The starting design was a helical minibinder of 68 residues, with its second and third helices resting against the ferredoxin-type protein NapF of Escherichia coli O157:H7.

Target sequence: MKIDASRRGILTGRWRKASNGIRPPWSGDESHFLTHCTRCDACINACENNILQRGAGGYPSVNFKNNECSFCYACAQACPESLFSPRHTRAWDLQFTIGDACLAYQSVECRRCQDSCEPMAIIFRPTLSGIYQPQLNSQLCNGCGACAASCPVSAITAEYLHAH

Starting binder: DFKEYLRRQGNDHLLRLVERIERRARRDPDAGRELAERAERIKERYVSDELARGYDEFVRELFRRVRQ

Co-folded model of the target and the binder:
Amino acid sequence: MKIDASRRGILTGRWRKASNGIRPPWSGDESHFLTHCTRCDACINACENNILQRGAGGYPSVNFKNNECSFCYACAQACPESLFSPRHTRAWDLQFTIGDACLAYQSVECRRCQDSCEPMAIIFRPTLSGIYQPQLNSQLCNGCGACAASCPVSAITAEYLHAH
Amino acid sequence: DFKEYLRRQGNDHLLRLVERIERRARRDPDAGRELAERAERIKERYVSDELARGYDEFVRELFRRVRQ
């Protein structure tokens, strides 16, 4: 029997609110995490970069506005329910999208996202106007959020690469 | 210290860039060449003449520690 998580979230209200956020790295399956998380804030308090906050439904949520994930695993180690996957597994499958507010799309020179991207997932390609514009290769992206944190106009947003 | 100076100025972007280099240097002792090239690009794009001396000192001290 297949249950559409989107419809289930609508029916339960609480799940729908929580499902609009991004869980901490290594959280694994969204449904499993939300079912077993006790909302104790241990992972939030453990994050040295302060990117975790209490989100909808009281569940931990990631905010890349001011900082990035350093992949330190501290949030996972702090969880008393041991809900997090092993450190050597992939932390996230996130997709970052560079939106219309991007200064380069408005012919203003800016390289902050590229300069912040350790895996070099962001390249700039020429346009007809001669101003180079960013292109993000999600296959190279590690999900750290540095590009979003560095953007002076908050043009970069994150979502899960695949719906859960 | 240079990072505290940046913090007080509200120069958050440069502060995050130098903190990232520092974190990488501690974590990955073999990344010295890559980090040096990154530090030079950062200087070209984000370090004003006023900040250049402090930045150069920070980078020099960081790489001295890594080579040990």

All structures and binding outcomes described here were predicted by computer, not measured.

On the binder's helix 2, H13 lay against target R112, and R16 hydrogen-bonded to the backbone of target N66 and A149. R20 and R23 formed salt bridges with target E68, while R24 leaned on target E118. From helix 3, R45 and Y46 held target D115 and touched target R111 and R112, respectively. Residues belong to the binder unless marked as the target's.

## Variant 1: Y5H/H13F

Y5H changed a helix 1 residue with no lasting target contact, and H13F replaced the histidine lying against target R112. Predicted binding was greatly improved, making this the best design so far. H5 found no partner, whereas F13 touched target S150 as well as R112. The larger, nonpolar ring probably covered this patch better, although this pair alone could not separate the two swaps.

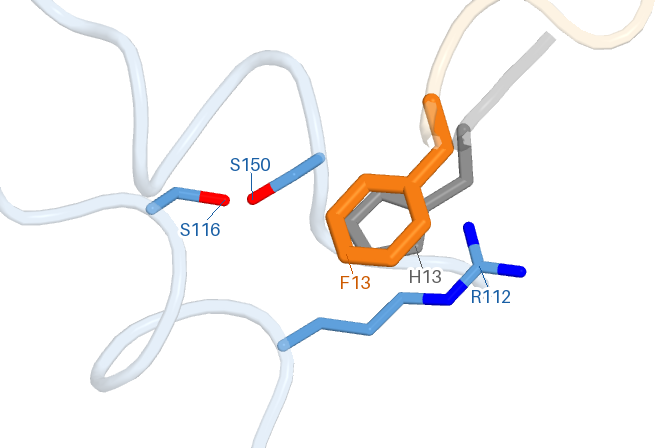
H13F, with the old side chain in gray, the new one in orange, and target R112, S116 and S150 in blue. Throughout, dashed lines are the polar contacts of just the one model drawn; the description keeps to bonds found in a majority of the models.

## Variant 2: E19A

E19A trimmed a helix 2 glutamate that had no regular target partner. Predicted binding was essentially unchanged, and the swap was left out. A19 made no contact either. R24 gained a salt bridge to target E118 while R23 and R27 each lost one, changes that may have roughly balanced.

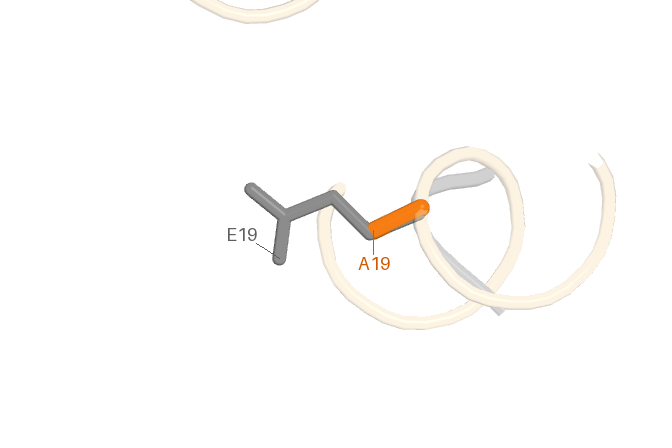
E19A, with the old binder overlaid on the new pose and no target residue close enough to draw.

## Variant 3: F13H/L17I

F13H/L17I replaced the ring on target R112 and S150, along with a leucine that grazed target D115 and S116. The variant ranked far worse and was dropped. It could not be placed reliably on the target. Losing the phenyl ring may have compounded the cost of putting a beta-branched isoleucine in a helix.

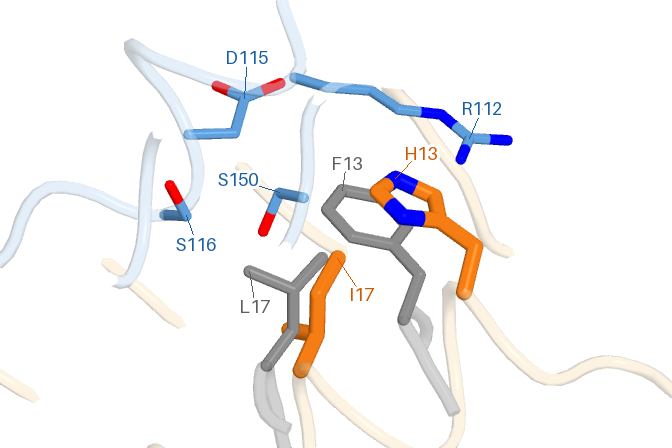
F13H/L17I beside target R112, D115, S116 and S150.

## Variant 4: R33I/E44D

R33I/E44D altered two helix 3 residues, neither in steady contact with the target. The pair ranked about the same and was not kept. Both new side chains also stayed clear of the target, which may explain why they were tolerated despite some reshuffled contacts on helix 2.

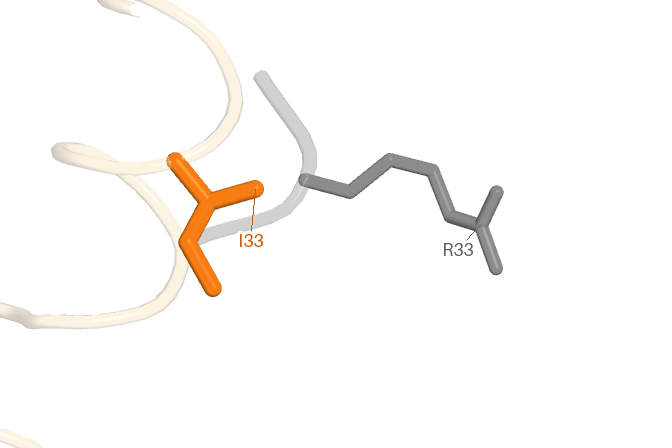
R33I, with the old binder overlaid on the new pose and no target residue in range.

## Variant 5: F13Y

F13Y added a hydroxyl to the ring resting on target R112 and S150. This was predicted to diminish binding, so phenylalanine stayed. Y13 kept both contacts and hydrogen-bonded to the backbone of target R112, while R45 no longer lay against target R111. The new bond perhaps failed to repay the cost of stripping water from the hydroxyl.

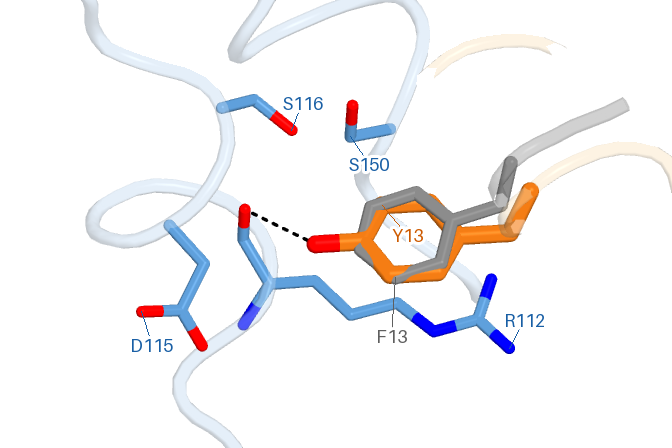
F13Y among target R112, D115, S116 and S150.

## Variant 6: R27H/R38Y

R27H removed an arginine paired with target E118, and R38Y replaced one that brushed target C117, E118 and M120. The modelled interface deteriorated, and both swaps were discarded. The binder shifted, with H27 reaching target E48, S70, C72 and R87, and Y38 meeting target D115 and E118. Meanwhile F13 lost target S150 and R20 lost its salt bridge to target E68, which probably outweighed the gains.

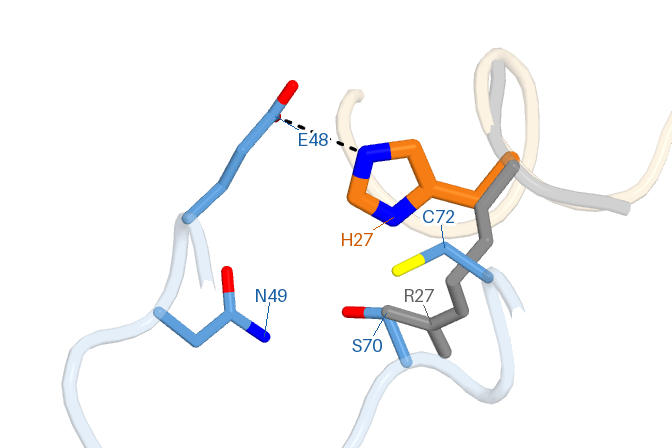
R27H near target E48, N49, S70 and C72, with the old binder overlaid on the new pose.

## Variant 7: F13E/R20Q

F13E/R20Q changed the ring on target R112 and S150 and the arginine touching target E68 and S116. Predicted binding was sharply reduced, and the pair was rejected. No dependable pose emerged. Glutamate might seem a natural partner for target R112, but giving up a nonpolar ring and a salt bridge together was probably too costly.

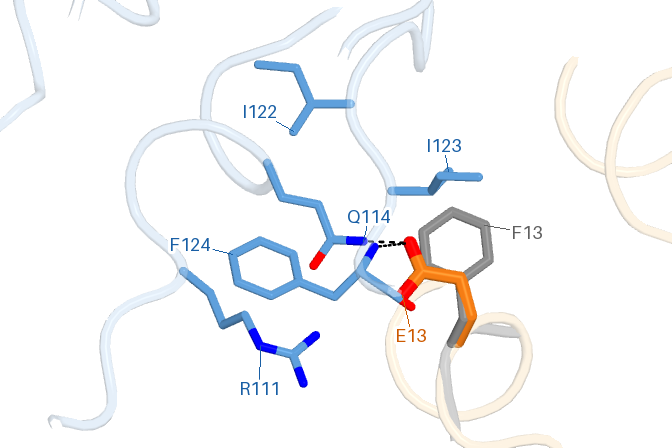
F13E with target R111, Q114, I122, I123 and F124, the old binder overlaid on the new pose.

## Variant 8: E44D/V47M

E44D/V47M altered helix 3 and the following loop, at positions without persistent target contacts. The swaps were predicted to stabilize the complex and were carried forward. Neither new residue engaged the target. R24 took over from R27 in pairing with target E118, and R45 lost a close approach to the like charge of target R111. However, R27 gained a similar one with target R87, so the contacts offered no clear explanation.

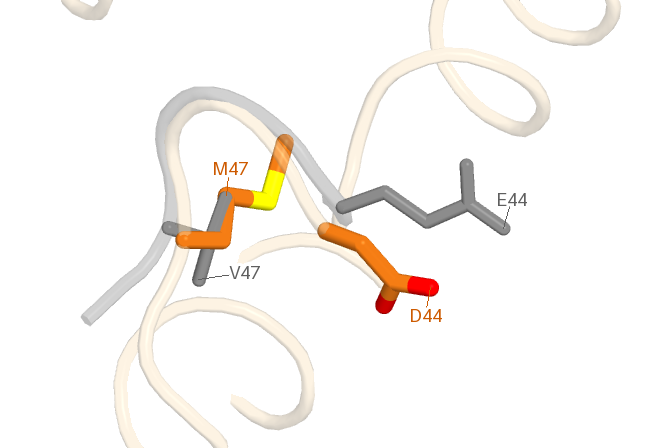
E44D/V47M, with no target residue near enough to show.

## Variant 9: D49P/V66L

D49P/V66L changed two helix 4 residues outside the interface. This variant ranked worse and was set aside. P49 and L66 remained out of contact, but R38 lost a hydrogen bond to the backbone of target C117, and R23 moved from target S70 toward target E48 and N49. Proline's rigid backbone or leucine's extra bulk may have nudged the helices.

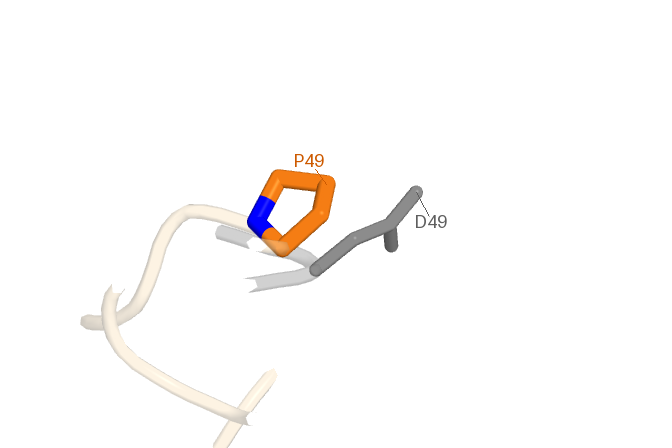
D49P, with no target residue within drawing distance.

## Variant 10: R16H/R20E

R16H replaced the arginine contacting target N66, N67 and A149, while R20E reversed the charge facing target E68. The pair was predicted to destabilize the complex severely and was dropped. The binder's placement became uncertain. Histidine probably could not match arginine's reach to the target backbone, and glutamate would be expected to repel target E68.

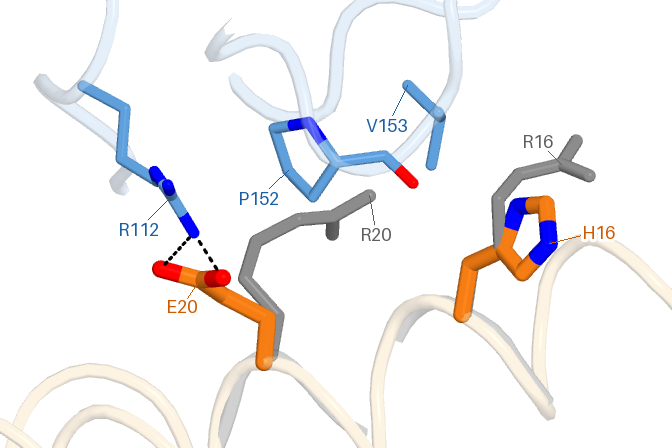
R16H/R20E with target R112, P152 and V153, the old binder overlaid on the new pose.

## Variant 11: E19A/Y55F

E19A/Y55F removed a charge from helix 2 and a hydroxyl from helix 4, at sites lacking steady target partners. Predicted binding was improved, and this became the best design so far. The contacts did not change and so gave no reason. Since E19A alone had been neutral in an earlier design, Y55F or the combination may have helped, perhaps through the binder's own fold.

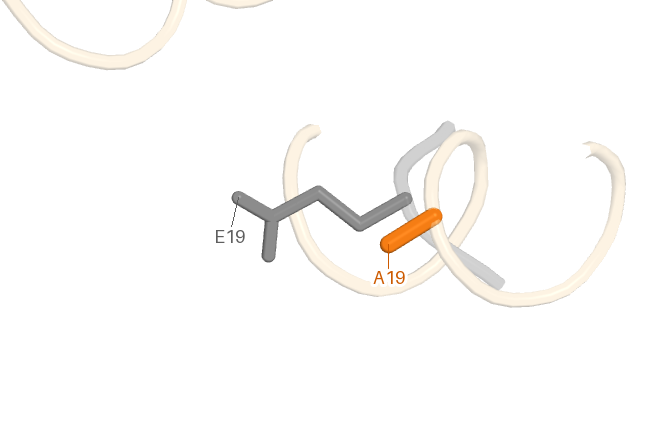
E19A, with no target residue close enough to appear.

## Variant 12: A39L

A39L enlarged a helix 3 alanine that had no consistent target contact. The modelled interface improved slightly, and the swap was kept. L39 did not engage the target itself. L17 settled against target S116, R20 now hydrogen-bonded to that serine's backbone, and R23 left target E68 and S70 for target E48. Leucine may have adjusted how the binder's helices fitted together.

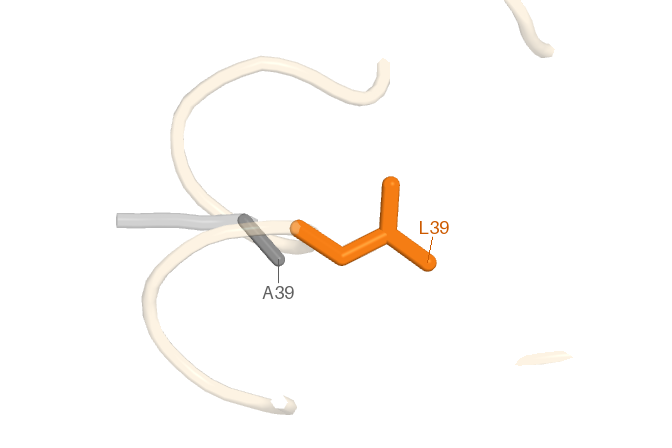
A39L, with no target residue in drawing range.

## Variant 13: F13H

F13H, on its own, exchanged the ring on target R112 and S150 for the original histidine. It ranked worse, so F13 remained. H13 touched target R112 but missed target S150, and L17 slipped off target S116. This isolated swap supported the idea that phenylalanine had contributed to the gain in variant 1.

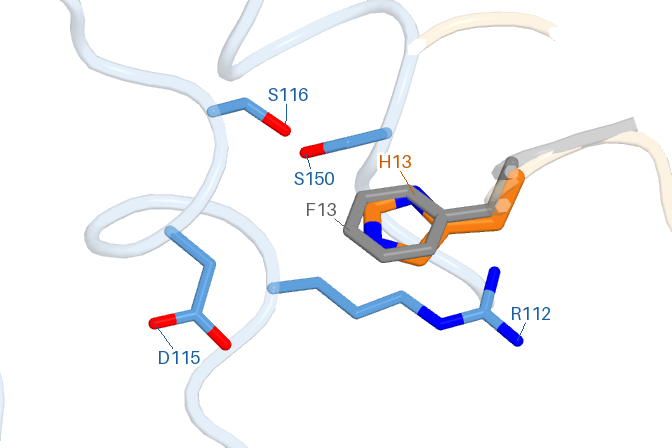
F13H next to target R112, D115, S116 and S150.

## Variant 14: R23T

R23T shortened an arginine that formed a salt bridge with target E48 and a hydrogen bond with target N49. Predicted binding held about level, and the swap was not adopted. T23 only skimmed target E48, while R16 gained contacts with target E68 and S150. Either R16 compensated or R23, which had often switched partners, probably contributed little.

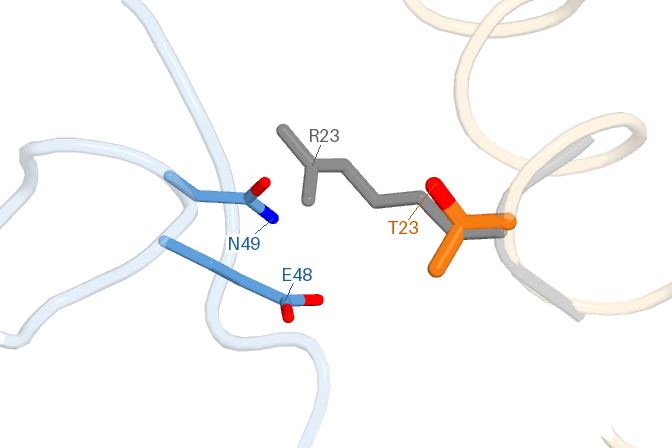
R23T beside target E48 and N49.

## Variant 15: R8S/A31R

R8S/A31R changed residues on helices 1 and 3, neither with a regular target partner. The ranking hardly moved, leaving the best design so far in place. R31 and R20 both gained salt bridges to target E118, but R23 let go of target E48 and N49. Extra charge pairs may have added little because water competes for them at a protein's surface.

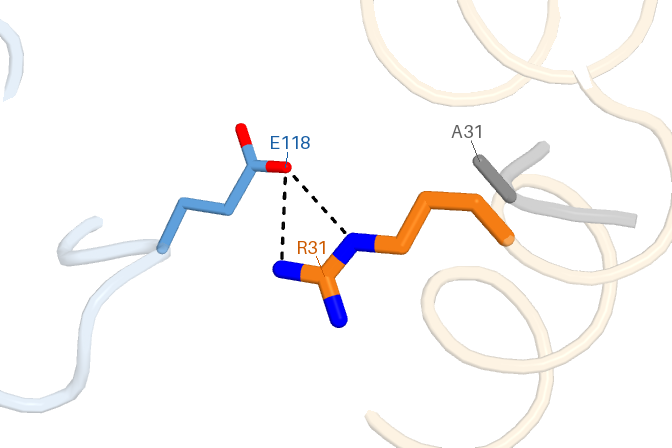
A31R alongside target E118.

## Variant 16: R20S

R20S removed the arginine linking target E68 and the backbone of target S116. This single swap was predicted to diminish binding drastically and was rejected. No trustworthy pose remained. Serine has neither the charge nor the length to span those partners, suggesting that R20 was an anchor.

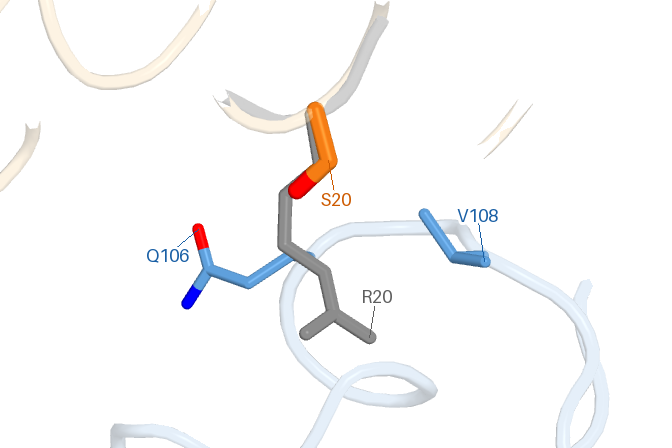
R20S with target Q106 and V108, the old binder overlaid on the new pose.

## Variant 17: F13H/K43F

F13H/K43F replaced the ring on target R112 and S150 and a helix 3 lysine outside the interface. The modelled interface deteriorated greatly, and neither swap was kept. H13 lost target S150 and hydrogen-bonded to target D115, while F43 found no partner. R16 lost target N67 and A149 and approached the like charge of target R112. The drop exceeded that of F13H alone, so K43F probably added harm indirectly.

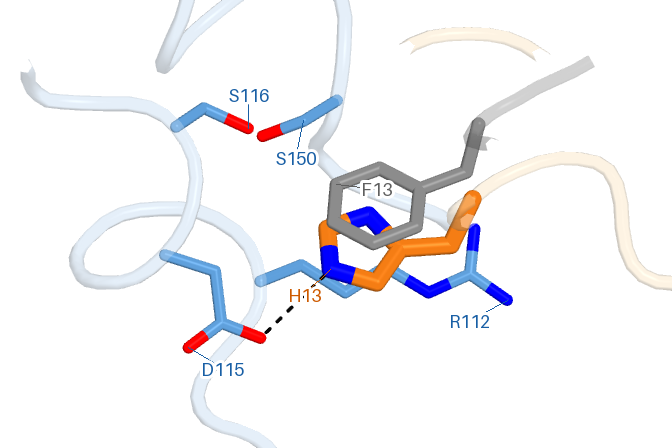
F13H with target R112, D115, S116 and S150 around it.

## The final design

The overall best was variant 12: DFKEHLRRQGNDFLLRLVARIERRARRDPDAGRELAERLERIKDRYMSDELARGFDEFVRELFRRVRQ

It carried Y5H/H13F/E19A/A39L/E44D/V47M/Y55F and ranked far better than the start, with a confidently predicted interface. Of the new residues, only F13 steadily touched the target.

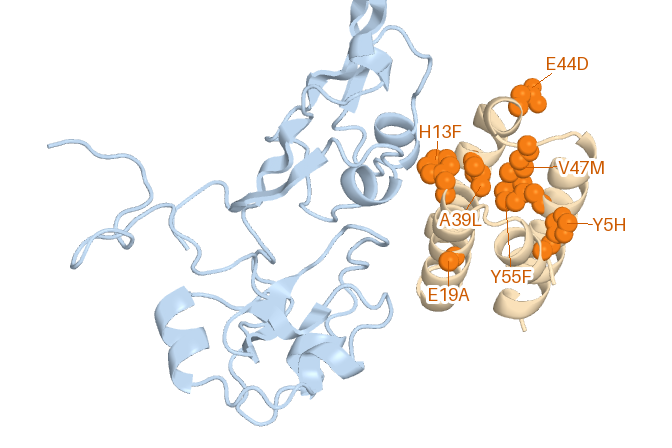
The whole final complex, with the target in pale blue, the binder in pale orange, and side chains that differ from the start as orange spheres.

## What NapF wants from a binder

The predictions favored a nonpolar aromatic ring at position 13, against target R112 and S150, where phenylalanine outranked histidine and tyrosine. They also favored a long, positive side chain at position 20, reaching target E68 and the backbone of target S116. R16 bonded to target N66, A149 and S150 and looked worth keeping, although it was only swapped together with R20.

Helix 3 completed the modelled interface, with L35 and R38 at target E118, and I42, R45 and Y46 around target D115. This mix of nonpolar and hydrogen-bonding side chains was never tested one residue at a time. On helix 2, L17 met target S116 and R24 paired with target E118, while position 23 tolerated threonine. Swaps outside the interface moved predicted binding in both directions, often without a clear reason.

Above all, the predictions argued against polar residues at position 13, against removing the length and positive charge of R20, and against gaining new contacts at the expense of these two anchors.